The target is a DUF2218 domain-containing protein.

Target sequence: MGMISASNAVRTATGMIRRLKPGYRLELLSFKKDRSVTITRLGPGSLVVAEAGFEHHRWEVGEDEALRLLRDAIDREFPRSHQLRFSVRQDAGAE

Starting minibinder sequence: SRAMKYAAMFLMEMIRALGPDGVADMLANPEEAGLFLQNLQSYVKEKLAEEAGGEEEEEEEEADQ

Modelled complex:
């Protein structure tokens, strides 16, 4: 997809969380693609936050909890990144 | 121009993921609109750098993570 400034990642994700359509996924990757934080909307008030890298987590939560978990996961996985790989895709199983 | 094409691609992807009403709502808020523009500029800059072979500099900065 492309790159965004890491300093904007939480603010960007905050706006996306509120507006992401069901079946769509926001994904942030390190430049080397070895660490990731993703958020997927399942439906109204239902999101999956997933982390893979230094730690490994998966949570199914509401929007407020998703933002908190996302902020923490971004801080854990991307502490020194200047830019992150950014994509917004329809989830693979939801054609 | 290529910059305009990449900007259009960014907008189209955001419209697909958020819906046209979602993007319109985001752009109606000055802080979110400013962020949208910053992300658009970063996206276009990175795409142009990829064509010029500039991605290796970004990879080196993250190698110590």
């Amino acid at each position: 997809m492309g790159m965004i400034s890491a300093s904007n990642a939480v603010r960007t994700a905050t706006g996306m969380i509120r507006r992401l359509k069901p079946g769509y996924r926001l994904e942030l990757l390190s430049f080397k693609k070895d660490r990731s934080v993703t958020i997927t909307r399942l439906g109204p008030g239902s999101l999956v936050v997933a982390e893979a890298g230094f730690e490994h987590h998966r949570w199914e939560v509401g929007e407020d909890e998703a933002l908190r978990l996302l902020r923490d996961a971004i801080d854990r996985e991307f502490p020194r990144s200047h830019q992150l790989r950014f994509s917004v895709r329809q989830d693979a199983g939801a054609e | 121009s290529r910059a305009m094409k990449y900007a259009a691609m960014f907008l189209m992807e955001m419209i697909r993921a958020l819906g046209p009403d979602g993007v319109a709502d985001m752009l109606a808020n000055p802080e979110e609109a400013g962020l949208f523009l910053q992300n658009l500029q970063s996206y276009v800059k990175e795409k142009l750098a990829e064509e010029a072979g500039g991605e290796e500099e970004e990879e080196e900065e993250e190698a110590d993570q």

All structures and binding outcomes here are computed predictions, not laboratory measurements.

## Variant 1: positions 13, 31 and 39

The binder's Glu13, in helix 1, grazes target Met1. In helix 3, Glu31 grazes target Arg11, while Asn39 rests against target Ile4 and hydrogen-bonds to Thr12. Which better describes the variant combining Glu13→Phe, Glu31→Asp and Asn39→Tyr: a stronger binder than the starting sequence, or a weaker one?

A stronger binder is predicted, and it becomes the parent sequence for further mutations. Phe13 lies against target Tyr24, Val88, Arg89 and Gln90. Tyr39 meets target Gly2, Ile4 and Phe86, hydrogen-bonding to the Phe86 backbone, while Asp31 stays peripheral. The rings plausibly help by covering the target's strands, but no mutation can be credited alone.

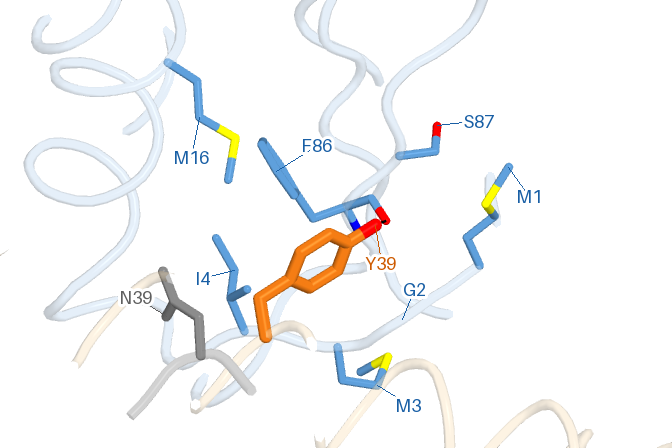
Asn39→Tyr is shown with the old side chain gray, the new one orange and target residues, including Gly2, Ile4 and Phe86, blue. Dashes in these pictures mark polar contacts in a single prediction; only those that persist from model to model count as bonds in the text.

## Variant 2: position 59

The binder's loop residue Glu59 touches target Phe31. What is the expected binding outcome of Glu59→His?

Probably unchanged binding, so the parent sequence stays. His59 finds no lasting partner, which suggests that the Phe31 contact contributes little.

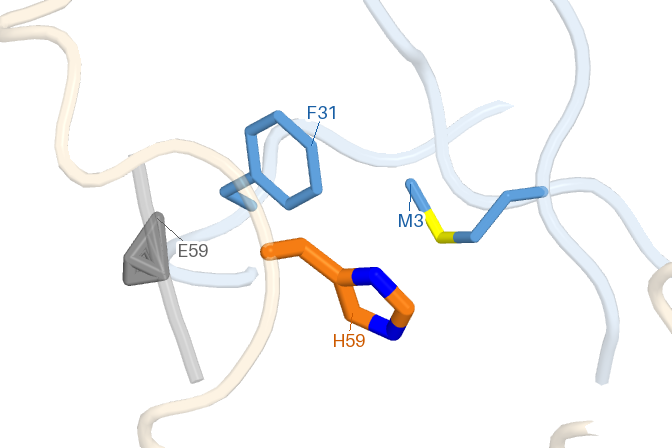
Glu59→His is shown with target Met3 and Phe31.

## Variant 3: position 14

In binder helix 1, Met14 sits against target Met16 and Val88. What happens to affinity when Met14→Phe is introduced?

Predicted affinity falls, and Met14 is kept. Phe14 touches the same residues, so the contacts do not explain the loss. A flexible chain may fit this space better than a rigid ring.

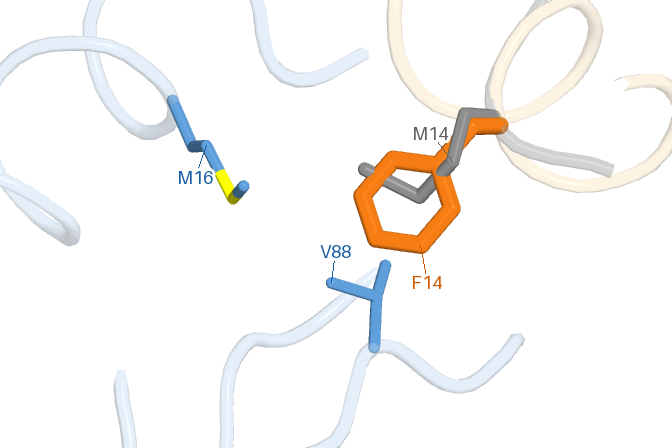
Met14→Phe is shown with target Met16 and Val88.

## Variant 4: position 59

Glu59→Asp shortens the binder side chain that touches target Phe31 while keeping its charge. Is this variant a stronger binder than the parent sequence, or a weaker one?

Neither; it is predicted to bind about equally and is not adopted. Like histidine, aspartate makes no persistent contact, again suggesting that this position matters little.

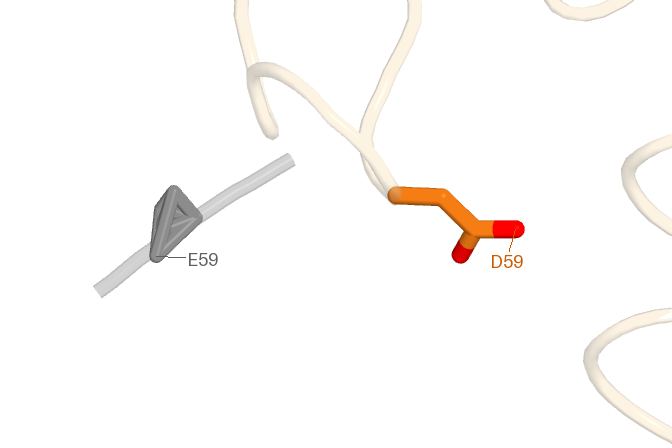
Glu59→Asp is shown with the old binder overlaid on the new pose and no target residue near enough to draw.

## Variant 5: position 26

Met26, in binder helix 2, leans on Met16 and Arg19 of the target's helix. What is the expected binding outcome of Met26→Trp?

Probably diminished binding, so the parent sequence stands. Trp26 keeps both partners and adds target Thr12 and Gly15, and binder Asp25 gains a salt bridge to target Arg19. The extra contacts do not account for the decline, though the large ring may sit awkwardly between the helices.

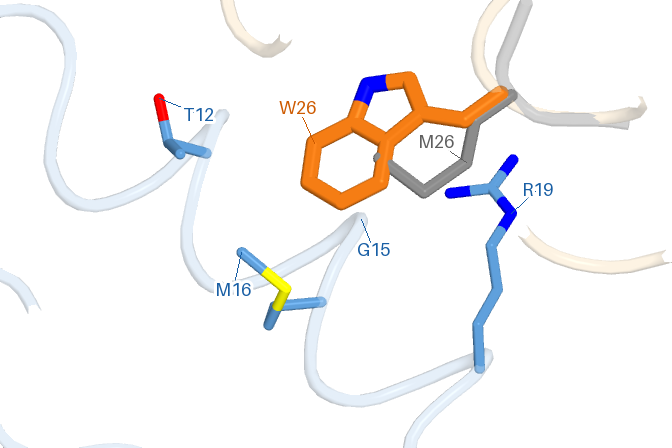
Met26→Trp is shown with target Thr12, Gly15, Met16 and Arg19.

## Variant 6: positions 26, 46 and 63

Binder Met26 contacts target Met16 and Arg19, Glu46 in helix 3 skims the target's first three residues, and loop residue Ala63 touches target His82. What happens to affinity when Met26→Phe, Glu46→Asn and Ala63→Glu are introduced together?

Computed affinity falls, and none is carried forward. Phe26 meets target Gly15, Met16 and Arg19, Asn46 hydrogen-bonds to the target's Met1 backbone, and Glu63 has no stable partner. A poorly fitting ring at 26 would agree with the tryptophan result, but the three effects cannot be separated.

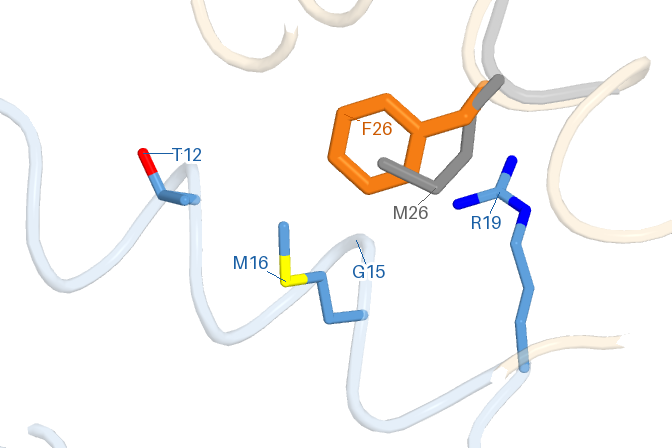
Met26→Phe is shown with target Thr12, Gly15, Met16 and Arg19.

## Variant 7: position 18

Leu18, in binder helix 1, nestles against target Met16, Arg19 and Leu20. Which better describes the Leu18→Phe variant: a stronger binder than the parent sequence, or a weaker one?

A stronger binder, by prediction, and it becomes the parent sequence. Phe18 keeps those partners and also reaches target Leu26 and Val88, probably filling the hydrophobic space between helix and strands more completely. The binder shifts, gaining salt bridges from Asp25 to target Arg19 and from Asp31 to target Arg11, while losing some contacts, including the backbone hydrogen bond from Gly22 to target Arg19.

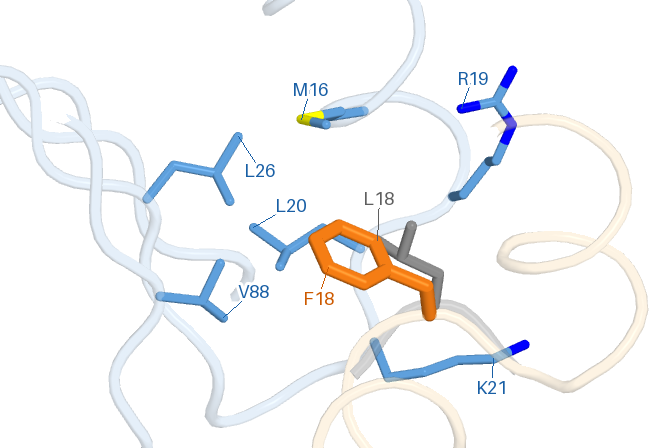
Leu18→Phe is shown with target Met16, Arg19, Leu20, Leu26 and Val88.

## Variant 8: position 39

Binder Tyr39 now lies against target Met1, Gly2, Phe86, Ser87 and Val88, and hydrogen-bonds to the Val88 backbone. What is the expected binding outcome of Tyr39→Ala?

Probably diminished binding, so Tyr39 stays. Ala39 only brushes target Met1, and binder Asp25 loses its salt bridge. A methyl group is probably too small to cover this patch.

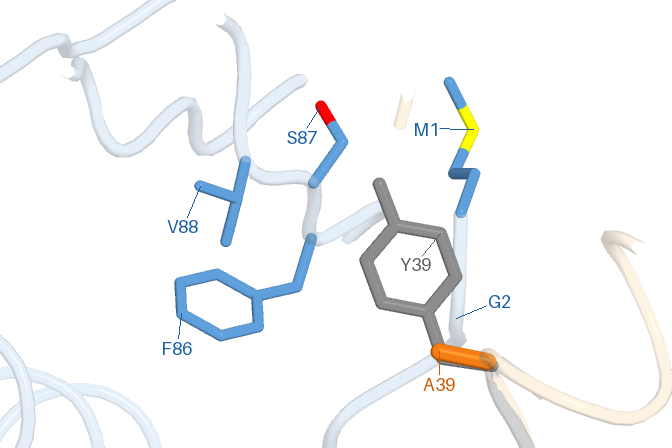
Tyr39→Ala is shown with target Met1, Gly2, Phe86, Ser87 and Val88.

## Variant 9: position 65

Gln65, the binder's last residue, has no lasting contact with the target. What happens to affinity when Gln65→Trp is introduced?

Predicted affinity holds steady, and the parent sequence is retained. Trp65 finds no consistent partner either, so its large hydrophobic surface presumably goes unused.

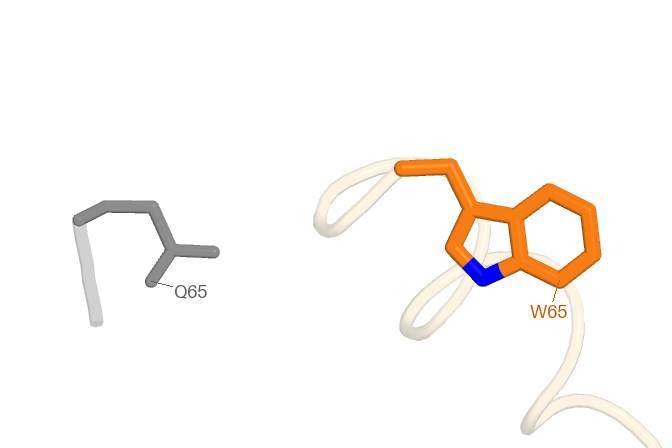
Gln65→Trp is shown with the old binder overlaid on the new pose and no target residue near enough to draw.

## Variant 10: position 22

Gly22, in binder helix 2, makes only glancing contact with target Arg19. Is the Gly22→Glu variant a stronger binder than the parent sequence, or a weaker one?

A far weaker one is predicted, and Gly22 is kept. The variant cannot be placed reliably on the target, so its contacts are unknown. There may be no room for a side chain here, or the backbone may need glycine's unusual freedom.

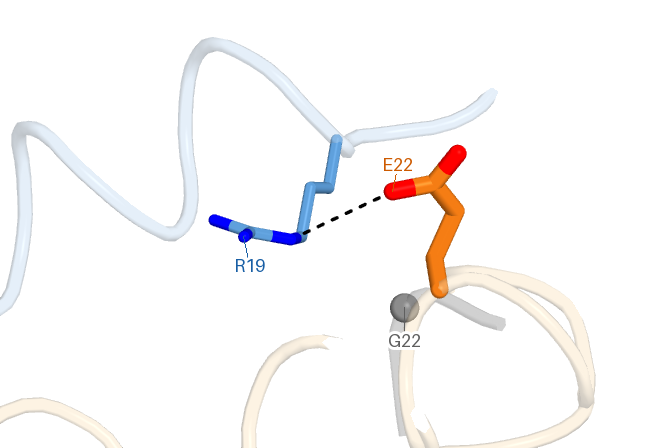
Gly22→Glu is shown with target Arg19.

## Variant 11: position 26

In the current parent sequence, binder Met26 rests on target Met16. What is the expected binding outcome of Met26→Tyr?

Probably greatly diminished binding, so the mutation is dropped. Tyr26 still touches target Met16. Elsewhere, binder Glu46 gains a hydrogen bond to the target's Met1 backbone, and binder Gln38 loses contact with target Gly2. These small changes do not explain so large a loss, but every aromatic tried at 26 accompanies a decline, suggesting a mismatch in shape.

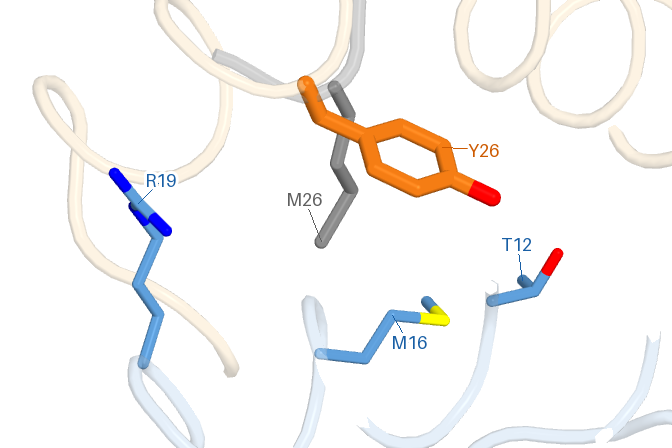
Met26→Tyr is shown with target Thr12, Met16 and Arg19.

## Variant 12: positions 13, 18 and 31

Binder Phe13 covers target Tyr24 and Val88 through Gln90, Phe18 contacts target Met16, Arg19, Leu20, Leu26 and Val88, and Asp31 pairs with target Arg11. What happens to affinity when Phe13→Glu, Phe18→Leu and Asp31→Glu restore the starting residues?

Modelled affinity falls, and the parent sequence stands. Glu13 has no stable partner, Leu18 no longer reaches target Leu26 or Val88, and the binder shifts. Glu31 keeps the salt bridge, so the lost rings are the likelier cause, although only position 18 has been tested alone.

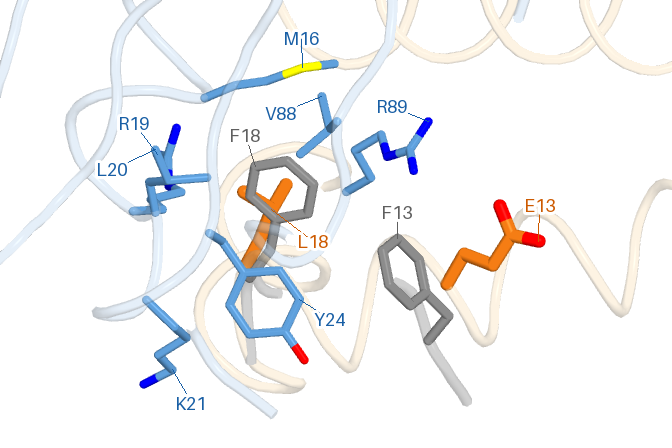
Phe18→Leu and Phe13→Glu are shown with target residues including Met16, Leu20, Tyr24 and Val88.

## Variant 13: position 39

Binder Tyr39 spans the target's first two residues and its Phe86 to Val88 strand, with a hydrogen bond to the Val88 backbone. Which better describes the Tyr39→Met variant: a stronger binder than the parent sequence, or a weaker one?

Neither; predicted binding is about equivalent, and Tyr39 remains. Met39 touches target Met1 and Phe86 without the hydrogen bond. Set beside the alanine result, this suggests that hydrophobic bulk matters more here than the ring or its hydroxyl.

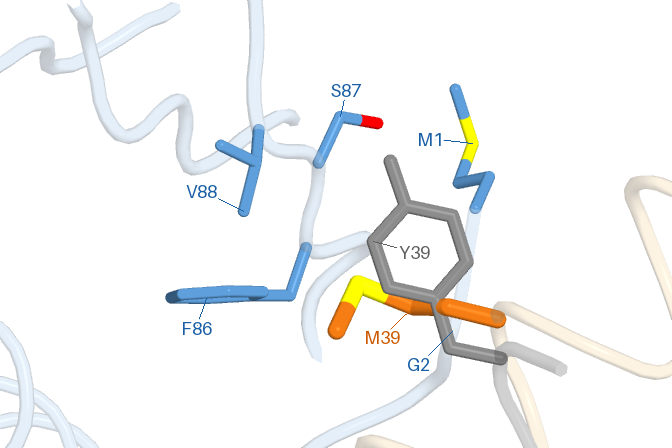
Tyr39→Met is shown with target Met1, Gly2, Phe86, Ser87 and Val88.

## Variant 14: position 39

Tyr39 makes those same contacts with the target's N-terminus and strand from within binder helix 3. What is the expected binding outcome of Tyr39→Pro?

Probably greatly diminished binding, so the parent sequence is kept. Pro39 touches target Ile4 and Phe86, but the binder moves, and its Phe13 loses target Tyr24, Val88 and Arg89. Proline lacks the amide hydrogen that a helix uses for bonding, so it may distort helix 3 as well as remove bulk.

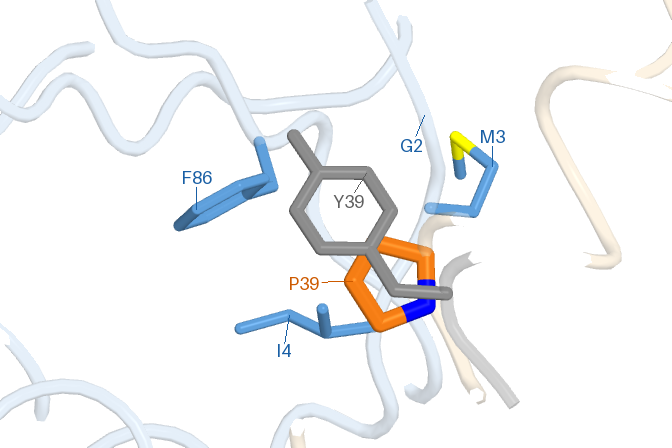
Tyr39→Pro is shown with target Gly2, Met3, Ile4 and Phe86, with the old binder overlaid on the new pose.

## Variant 15: position 26

The binder's Met26 lies against target Met16 with a flexible, unbranched side chain. What happens to affinity when Met26→Ile is introduced?

Predicted affinity rises, and this variant becomes the parent sequence. Ile26 keeps the same partner, and binder Glu32 gains contact with target Thr12. The contacts explain little, but a compact, branched side chain may fit against the target's helix more snugly than methionine or the aromatic rings.

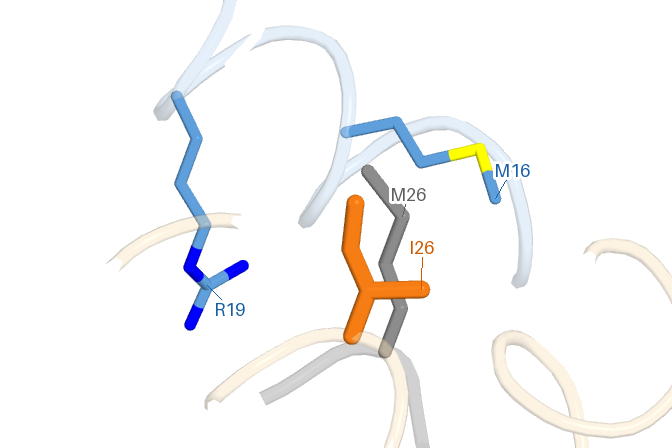
Met26→Ile is shown with target Met16 and Arg19.

## Variant 16: position 35

Leu35, in binder helix 3, contacts target Ile4, Thr12, Met16 and Phe86. Is the Leu35→Pro variant a stronger binder than the parent sequence, or a weaker one?

Neither; it is predicted to bind comparably, and Leu35 stays. Pro35 retains all those partners except Met16, and gains and losses elsewhere may cancel. Position 35 lies nearer the start of the helix than 39, which may be why proline is tolerated here.

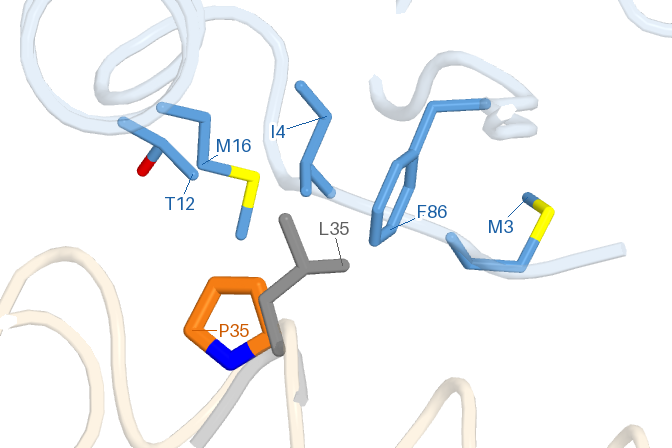
Leu35→Pro is shown with target Ile4, Thr12, Met16 and Phe86.

## The final design

The best design overall is variant 15, which carries Glu13→Phe, Leu18→Phe, Met26→Ile, Glu31→Asp and Asn39→Tyr. It is predicted to bind far better than the starting sequence, with a confidently modelled interface.

Final sequence: SRAMKYAAMFLMFMIRAFGPDGVADILANPDEAGLFLQYLQSYVKEKLAEEAGGEEEEEEEEADQ

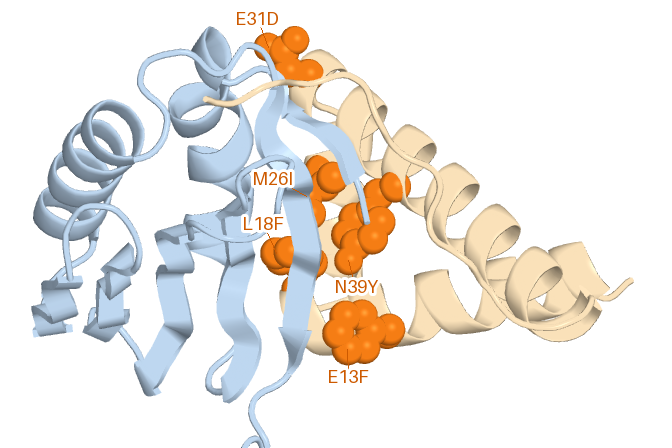
The final complex is shown with the target pale blue, the binder pale orange and the side chains that differ from the start as orange spheres.

## What this target wants from a binder

The predictions favor hydrophobic coverage of the target's helix around Met16 and its strands around Phe86 and Val88. On the binder, that means phenylalanine at 18, compact isoleucine at 26, methionine over phenylalanine at 14, and a sizeable side chain such as tyrosine or methionine at 39. Phenylalanine at 13 probably extends the coverage, though it is never tested alone, and either leucine or proline serves at 35.

Polar contacts border this core. Binder Asp25 and Glu32 pair with target Arg19, an acidic residue at 31 pairs with target Arg11, and binder Ala17, Gln38 and Ser42 hydrogen-bond to the target's backbone. Their individual contributions are untested.

The predictions disfavor aromatic rings at binder position 26, glutamate in place of Gly22, and alanine or especially proline at 39. The mutations tried at tail positions 59 and 65 make little difference to predicted binding.